The target is the excreted virulence factor EspC from Actinomycetes: MSRASSLAAAADYLSEAVRGLAGAARLLDHAGVLGGADSARDLHGRAESLHTDISLAASVAHRAERPEFYDESGRWVGRTDGTEKS

The starting antibody Fv, with each chain numbered sequentially (H: marks heavy-chain residues, L: light-chain residues, and no prefix the target's), is: VH: QVQLVQSGAEVKKPGSSVKVSCKASGGTLSGKYVHWVRQAPGQGLEWMGIIRIGKDTKYYNQRFKGRVTITADESTSTAYMELSSLRSEDTAVYYCARVSDDSEAVIILGVWGQGTLVTVSS VL: DIVMTQTPLSLSVTPGQPASISCRSSQSLLTHSGYNYLHWYLQKPGQSPQLLIYEASNRASGVPDRFSGSGSGTDFTLKISRVEAEDVGVYYCMQTRLFPWTFGQGTKLEIK

The two are predicted to dock like this:
């Protein structure tokens, strides 16, 4: 598995964690467990930050590994399956 | 809940720079990401870049290579976008935006500033 | 960059009639977990963009059920079952699968 693929997969798992924490916070608010809801929101924020950092790293790695799909300004010039489209 | 309030409209000459501010109201930007998006008159939306407030994490759309600088002041919950070497095609409304705090969706720009018109003319 | 292509670029619709907007991406927006990182925004005249549909098919809070989204991978559709006067504005699709995030060109909807 390439570095870009590993980072993208990690970001996908992190997106699941973000969704779970957001849902937990909402349900804990509904249930009146305010301390737990606050904790879930803190964890959600941290997970969201990690997800974004890893998503950025995946994008950078993807660009470095597939330079033929980008022009000098960084614009994607490939097709869905890697065929160029501009 | 959290609102983003931007600085006022600007008129600039070609070759100069502009710096647009984006201040959080009703919350904090500490540890959060702020995105910048622009829209030329009668045209579509164009993503410019992202910053994480309180960290050195930044990423710029390479279309603006070397002309855009995004910064922030964590203590005032304010982000800034500076665009240099202005050209007439940089005339646009510039928005700051961030993801919603309570969204189950991971990556959605749900909170937008009011926009700042920057006009570049001779 | 992922290129997002919208069709049509403008629509003129009689009130009460349906409208359909297509968005195509140059690469798949589908994640390993089965989510499509494709979102729809409406920008009403003089306003900032507002979220309409997220992850291809989920209506944002407060969005009427006459709006629906569908599609997966590279082909997505926004439908309005019965257009109303307050639906005028420009509709944008946006991808958040890969940085830099990119938008379609927009589809201007007007009432005839």
């Amino acid at each position: 598995m390439s570095r870009a693929s590993s980072l993208a997969a990690a970001a996908d798992y992190l997106s699941e964690a973000v969704r779970g924490l957001a849902g937990a916070a909402r349900l804990l608010d509904h249930a009146g467990v305010l301390g737990g809801a606050d904790s879930a929101r803190d964890l959600h924020g941290r997970a969201e930050s990690l997800h974004t950092d890893i998503s950025l790293a995946a994008s950078v790695a993807h660009r470095a590994e597939r330079p033929e799909f980008y022009d000098e300004s960084g614009r994607w010039v490939g097709r869905t399956d890697g065929t160029e489209k501009s | 809940q959290v609102q983003l309030v931007q600085s006022g409209a600007e008129v600039k000459k070609p070759g100069s720079s502009v710096k647009v501010s984006c201040k959080a109201s009703g919350g904090t930007l500490s540890g959060k990401y702020v995105h910048w998006v622009r829209q030329a008159p009668g045209q579509g939306l164009e993503w410019m870049g992202i910053i994480r407030i309180g960290k050195d994490t930044k990423y710029y759309n390479q279309r603006f290579k070397g002309r855009v600088t995004i910064t922030a002041d964590e203590s005032t919950s304010t982000a800034y976008m500076e665009l240099s070497s202005l050209r007439s095609e940089d005339t646009a409304v510039y928005y700051c935006a961030r993801v919603s705090d309570d969204s189950e969706a991971v990556i959605i720009l749900g909170v937008w500033g009011q926009g700042t018109l920057v006009t570049v003319s001779s | 960059d992922i290129v997002m292509t919208q069709t049509p670029l403008s629509l003129s619709v009689t009130p009460g009639q349906p409208a359909s907007i297509s968005c195509r991406s140059s690469q798949s927006l589908l994640t390993h977990s089965g989510y499509n990182y494709l979102h729809w925004y409406l920008q009403k005249p003089g306003q900032s963009p507002q979220l309409l549909i997220y992850e291809a098919s989920n209506r944002a809070s407060g969005v009427p059920d006459r709006f629906s989204g569908s599609g997966s991978g590279t082909d997505f559709t926004l439908k309005i079952s019965r257009v109303e006067a307050e639906d005028v504005g420009v509709y944008y699709c946006m991808q958040t699968r890969l940085f830099p995030w990119t938008f379609g060109q927009g589809t201007k909807l007007e009432i005839k």

Every structure here, and every gain, loss or neutral effect, is computed rather than measured.

Q: In step 1, what is the predicted binding outcome of H:Ile50→Val with L:Thr31→Val?

A: A reduction. In the parent sequence, meaning the best design so far, H:Ile50 rests against Leu56 and L:Thr31 against Asp12. Valine shortens the first side chain and removes the second's hydroxyl. Either might weaken the fit, but the variant cannot be placed reliably on the target, so its contacts are unknown. Neither substitution is kept.

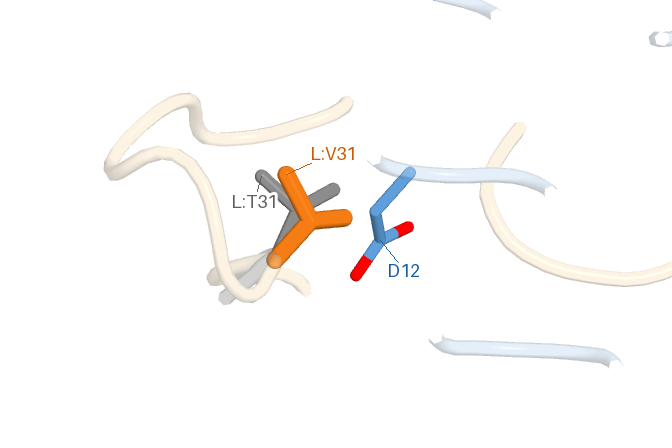
L:Thr31→Val beside Asp12, with the old side chain gray, the new one orange and the target residue blue. In every panel, a dashed line is a polar contact in that particular model; some don't hold up in repeat predictions, and the text doesn't count them.

Q: Step 2 is H:Tyr33→Ser: keep or toss, binding-wise?

A: Either, as predicted binding is about the same. Tyrosine lies against Ser49 and Thr52 and hydrogen-bonds to Asp53 and the Ser49 backbone. Serine only grazes Thr52, but H:Thr57 gains a hydrogen bond to Asp53, which may compensate. The parent sequence retains tyrosine.

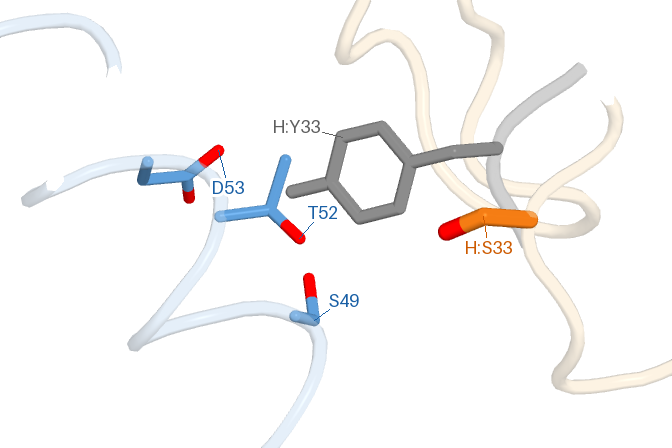
H:Tyr33→Ser with target Ser49, Thr52 and Asp53.

Q: Would H:Tyr59→Val, in step 3, set this binder back?

A: Yes, modelled binding worsens, and tyrosine stays. Its ring covers Leu56 and Val60, a hydrophobic patch on a target helix. Valine is nonpolar but may be too short to reach them, although the variant yields no dependable pose to confirm this.

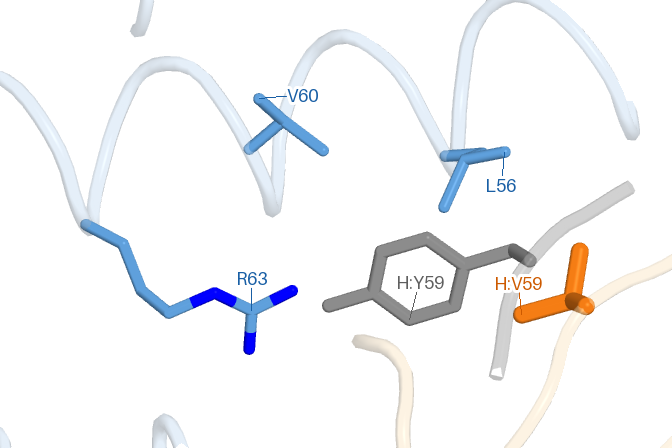
H:Tyr59→Val with target Leu56, Val60 and Arg63.

Q: True or false: compared with the parent sequence, H:Arg52→Gln in step 4 changes predicted binding very little.

A: True. Arginine forms a hydrogen bond to Ser49 and a salt bridge with Asp53. Neutral glutamine preserves only the hydrogen bond, while L:Asp1 gains contact with Gly74. This salt bridge appears dispensable, but with no advantage to glutamine, arginine remains.

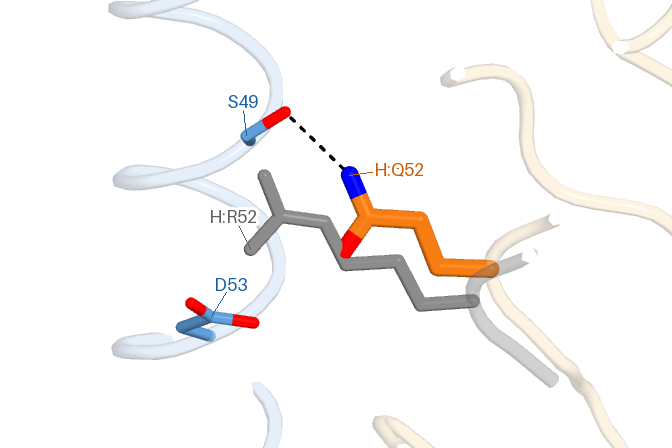
H:Arg52→Gln with target Ser49 and Asp53.

Q: Does the step 5 variant, L:Ser33→His with L:Tyr37→Arg, retain less predicted affinity than the parent sequence?

A: No, it is predicted to hold far more. Serine touches and hydrogen-bonds to Glu16, whereas the larger histidine spreads across Asp12, Tyr13 and Glu16. Arginine maintains tyrosine's hydrogen bond to Ser15 and adds one to His51, linking two helical stretches of the target. Broader coverage plausibly explains the gain, though neither substitution can be credited alone. Both enter the parent sequence.

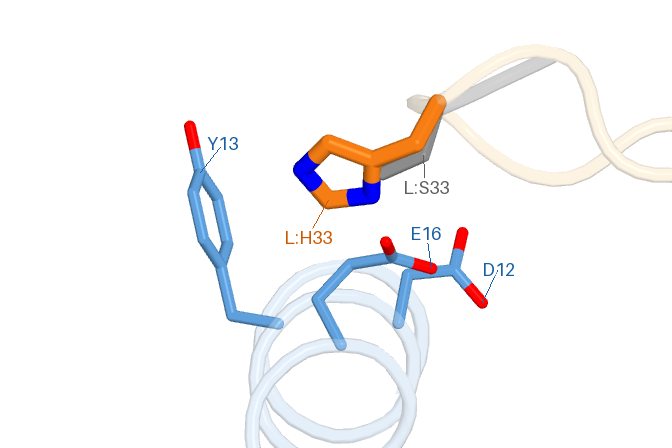
L:Ser33→His with target Asp12, Tyr13 and Glu16.

Q: Could you say whether step 6, H:Asp102→Gly with L:Tyr35→Arg, is favorable for binding?

A: Yes, it is predicted to be favorable. H:Asp102 has no lasting target contact, while glycine brushes Ala22 and His44. Nearby, the H:Ser103 backbone gains a hydrogen bond to His44 and H:Glu104 stops packing against Arg26, perhaps because glycine lets the loop settle differently. L:Tyr35 lies against Glu16 and Arg19; arginine forms a salt bridge with the former while touching the like-charged latter, a mixed electrostatic bargain. Both substitutions are carried forward, their separate contributions unresolved.

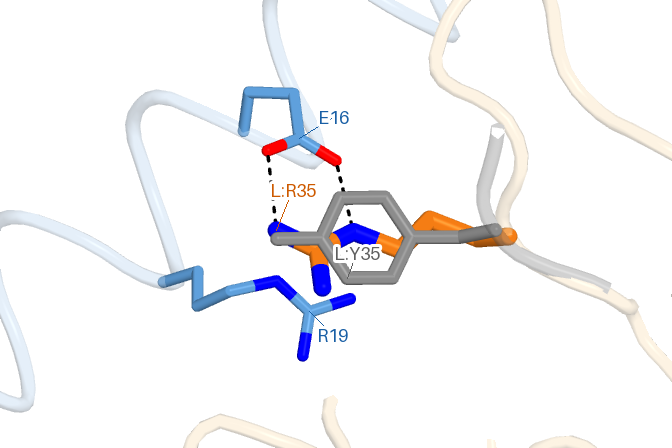
L:Tyr35→Arg with target Glu16 and Arg19.

Q: In step 7, what is the computed binding outcome of H:Tyr33→Arg with L:Thr31→Asn?

A: A large reduction. Arginine pairs with Glu48 and hydrogen-bonds to Thr52, but gives up tyrosine's bonds to Ser49 and Asp53. Asparagine touches Asp12 as threonine does. The binder shifts, losing the contacts of H:Ile50 with Leu56, H:Tyr59 with Val60 and H:Ser103 with His44. These losses seem to outweigh the new contacts, and the pair is dropped.

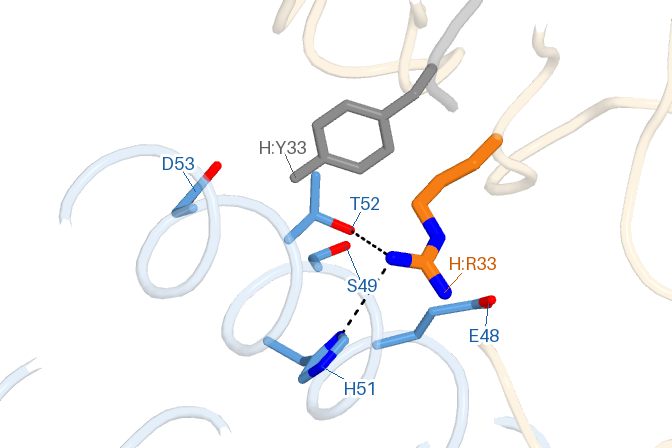
H:Tyr33→Arg with target Glu48, Ser49, Thr52 and Asp53.

Q: Step 8 combines L:Arg35→Phe and L:Arg97→Thr: keep or toss?

A: Toss; predicted binding worsens sharply. Phenylalanine rests against Glu16 and Arg19 but cannot reproduce the salt bridge to Glu16. Threonine loses L:Arg97's salt bridge with Asp12 and makes no stable contact in its place. Removing positive partners from this acidic patch is a likely cause, though the two losses need not matter equally.

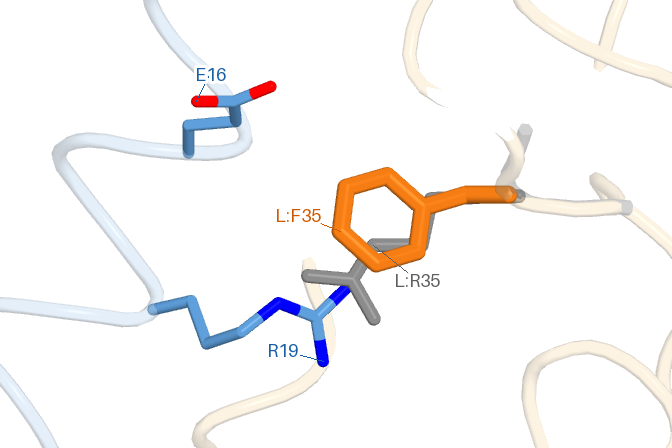
L:Arg35→Phe with target Glu16 and Arg19.

Q: Would step 9, L:Gln27→Asp with L:Glu55→Leu, move the binder backward?

A: Yes, computed binding worsens. L:Gln27 only skims Glu84 here, whereas L:Glu55 forms a salt bridge with Arg19. Neither replacement holds a steady contact, and the binder repositions. Depriving Arg19 of its acidic partner is the more obvious suspect, but the pair does not isolate it. The parent sequence stands.

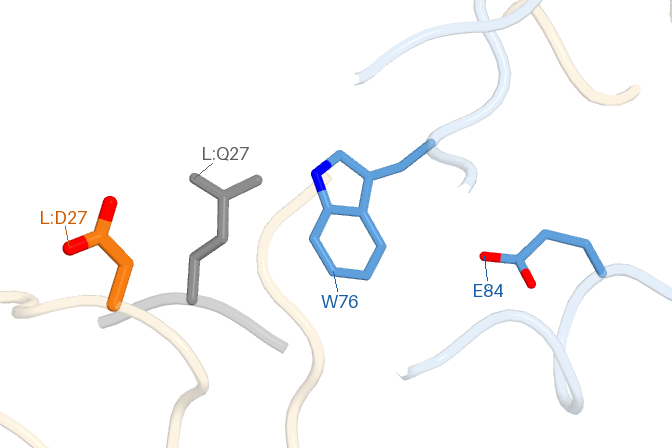
L:Gln27→Asp with target Trp76 and Glu84.

Q: True or false: H:Ile50→Leu with H:Ser103→Asp, in step 10, changes binding very little.

A: False; predicted binding deteriorates greatly. Leucine meets Leu56 just as isoleucine does. Aspartate trades serine's backbone hydrogen bond to His44 for a salt bridge with Arg26, and the pose moves. The new charge pair may pull the loop out of place, or leucine's different branching may disturb the fit. Both are discarded.

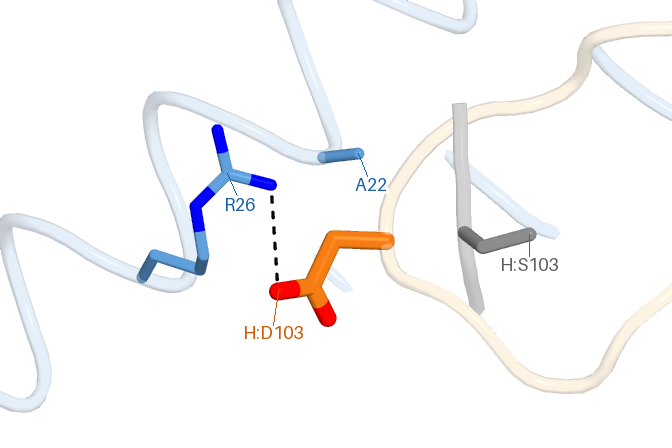
H:Ser103→Asp with target Ala22 and Arg26.

Q: Does the L:His33→Thr variant of step 11 retain less affinity than the parent sequence?

A: No, its expected affinity is about the same. Threonine covers Asp12, Tyr13 and Glu16 as histidine does and adds a hydrogen bond to Glu16, while L:His32 gains contact with Ala8. Covering this patch apparently needs no ring. Histidine stays.

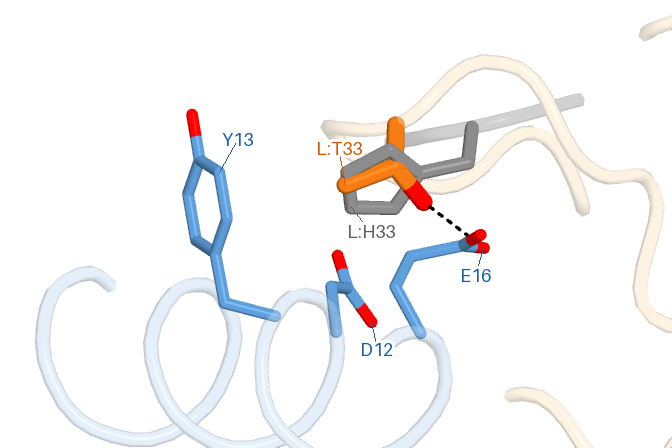
L:His33→Thr with target Asp12, Tyr13 and Glu16.

Q: Is L:Trp101→Phe, in step 12, a favorable change for binding the target?

A: Yes, the prediction is favorable. Neither ring makes a persistent target contact, so direct contacts do not explain the gain. Elsewhere, L:Asp1 acquires a salt bridge with target Arg63, and L:Arg37 comes near the like-charged Arg19. The smaller ring may act indirectly by letting neighboring residues adjust. Phenylalanine joins the parent sequence.

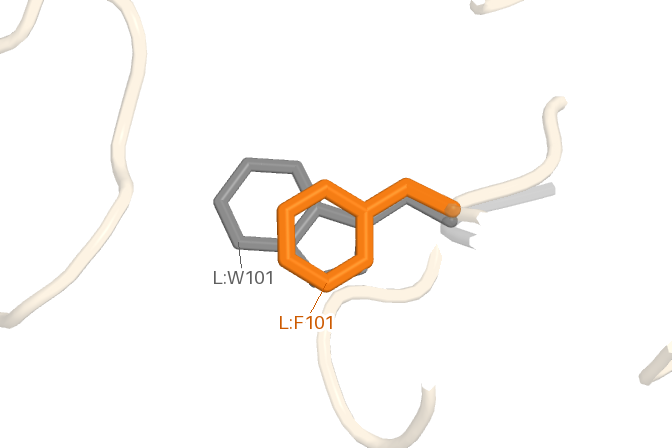
L:Trp101→Phe, with no target residue near enough to be drawn.

Q: In step 13, what is the modelled binding outcome of H:Val106→Asp with L:Gln27→His?

A: A reduction. Valine nestles against Ser15, Val18 and His51, while aspartate scarcely reaches Ser15 and His51. Histidine preserves the Trp76 contact that glutamine makes in this parent sequence. The likelier cause is therefore placing a charge, which prefers water, where a nonpolar group fits. Neither substitution is tested alone, and neither is kept.

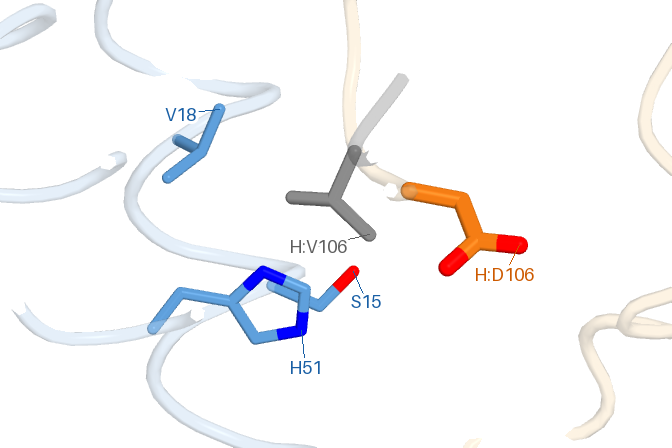
H:Val106→Asp with target Ser15, Val18 and His51.

Q: Step 14 pairs H:Gly102→Tyr with L:His33→Thr: keep or toss?

A: Either; computed binding is essentially unaffected. Tyrosine replaces glycine's faint contacts to Ala22 and His44 with packing against Arg41. Threonine again covers histidine's patch and hydrogen-bonds to Glu16. A bulky residue seems acceptable at H:102, which argues against a special need for glycine's flexibility. The parent sequence is unchanged.

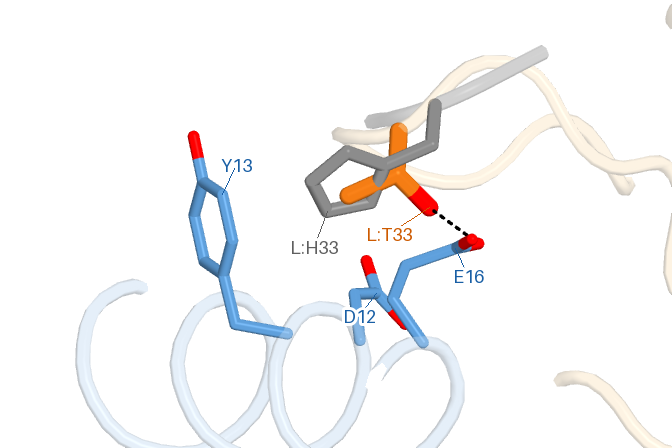
L:His33→Thr beside target Asp12, Tyr13 and Glu16.

Q: Would H:Tyr59→Phe, in step 15, be a setback?

A: No, in predicted binding it is more like standing still. Tyrosine contacts Leu56 and Val60 and hydrogen-bonds to target Arg63. In a shifted pose, phenylalanine lies against Leu56 and Arg63. Given valine's poorer showing in step 3, the large ring appears to matter more than its hydroxyl. Tyrosine is retained.

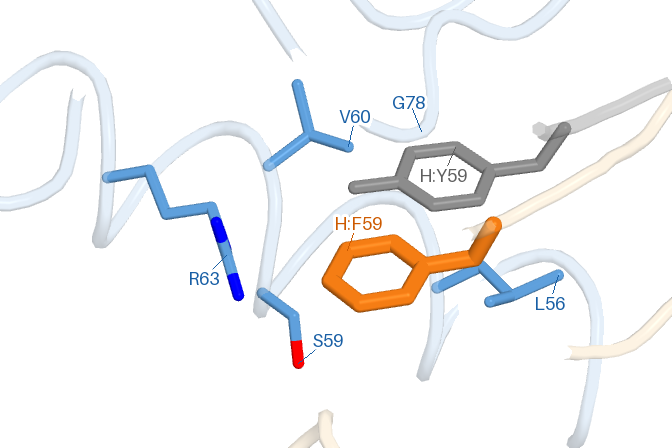
H:Tyr59→Phe with target Leu56, Ser59, Val60 and Arg63.

Q: True or false: L:Thr31→Asn with L:Phe99→Gln, in step 16, leaves binding much as it is.

A: False; modelled binding falls steeply. Asparagine still touches Asp12. Glutamine keeps phenylalanine's contacts with Leu56 and Ser59, including the backbone hydrogen bond, but loses Ser55, and H:Tyr33 stops packing against Ser49. A flexible amide may be a poor stand-in for a hydrophobic ring. However, L:Thr31→Asn also appears in the large loss of step 7 and could share the blame. Both are rejected.

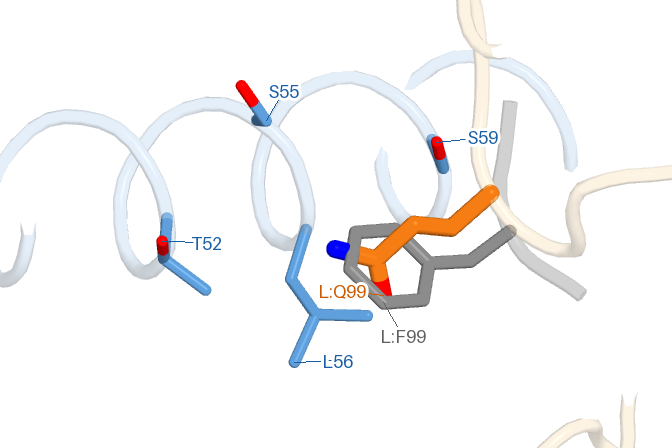
L:Phe99→Gln with target Thr52, Ser55, Leu56 and Ser59.

Q: Does the H:Tyr33→Leu variant of step 17 retain less predicted affinity than the parent sequence?

A: Yes, it retains less, so tyrosine stays. Leucine keeps the Thr52 contact but cannot supply the hydrogen bonds to Ser49 and Asp53. Despite some new packing elsewhere, H:Tyr59 also loses Val60, and L:Phe99 its packing on Ser59. Serine may fare better in step 2 because a replacement bond to Asp53 forms there, and none appears here.

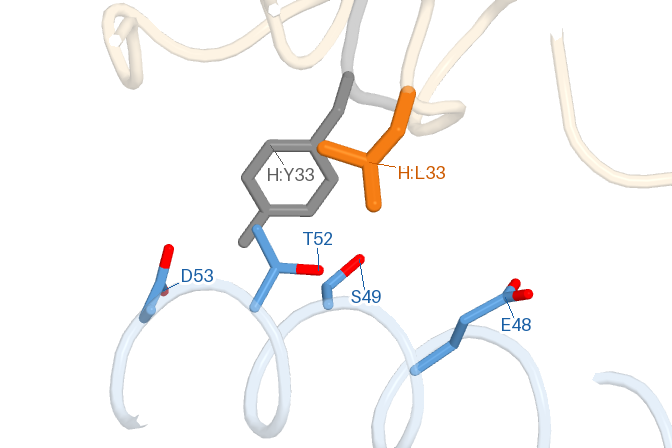
H:Tyr33→Leu with target Glu48, Ser49, Thr52 and Asp53.

Q: Could you say whether step 18, L:His33→Thr with L:Arg35→Tyr, favors binding?

A: It is predicted to be neutral, and the parent sequence stands. Threonine keeps histidine's contacts and hydrogen-bonds to Glu16. Tyrosine lies against Glu16 and Arg19, removing both a salt bridge and a like-charge encounter, which may offset each other. Since threonine alone is neutral, L:Arg35 looks replaceable. That points, without proof, toward H:Asp102→Gly in the gain of step 6 and L:Arg97→Thr in the loss of step 8.

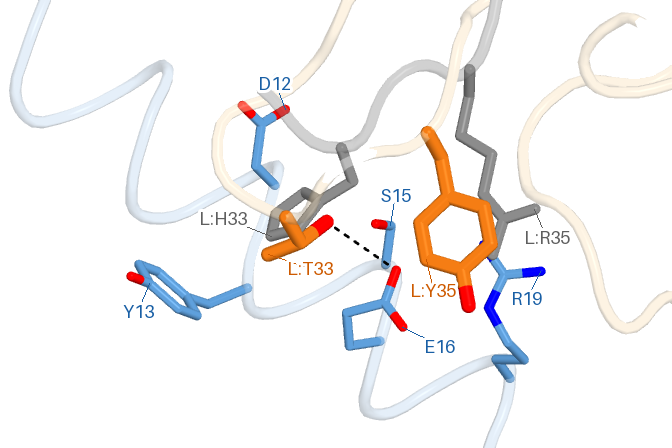
L:His33→Thr and L:Arg35→Tyr with target Asp12, Tyr13, Ser15, Glu16 and Arg19.

The best design overall comes from step 12 and is predicted to bind far better than the start. It carries H:Asp102→Gly, L:Ser33→His, L:Tyr35→Arg, L:Tyr37→Arg and L:Trp101→Phe: VH: QVQLVQSGAEVKKPGSSVKVSCKASGGTLSGKYVHWVRQAPGQGLEWMGIIRIGKDTKYYNQRFKGRVTITADESTSTAYMELSSLRSEDTAVYYCARVSDGSEAVIILGVWGQGTLVTVSS VL: DIVMTQTPLSLSVTPGQPASISCRSSQSLLTHHGRNRLHWYLQKPGQSPQLLIYEASNRASGVPDRFSGSGSGTDFTLKISRVEAEDVGVYYCMQTRLFPFTFGQGTKLEIK

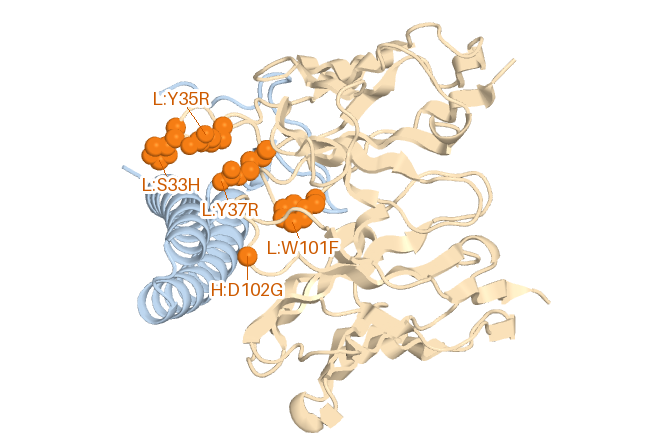
The final complex, with the target pale blue, the binder pale orange and side chains that differ from the start as orange spheres.

Along the target helix from Asp12 to Arg19, the predictions favor polar coverage and complementary charges: histidine or threonine at L:33, L:Arg37 bonding to Ser15, L:Arg97 facing Asp12 and L:Glu55 facing Arg19. Around Leu56 they favor aromatic rings at H:59 and L:99, and beside Val18 and His51, the nonpolar H:Val106. Tyrosine at H:33 suits Ser49 and Asp53, with serine tolerated, and phenylalanine is preferred to tryptophan at L:101. Positions H:52, H:102 and L:35 allow some variety.

The predictions argue against shrinking H:59 to valine or putting leucine at H:33. With less certainty, because the evidence comes from paired substitutions, they also discourage arginine at H:33, aspartate at H:103 or H:106, glutamine at L:99, replacing H:Ile50 or L:Thr31, and removing the charged partners of Asp12 and Arg19. Variants that gain a salt bridge while displacing the pose and losing established hydrogen bonds are predicted to bind much worse.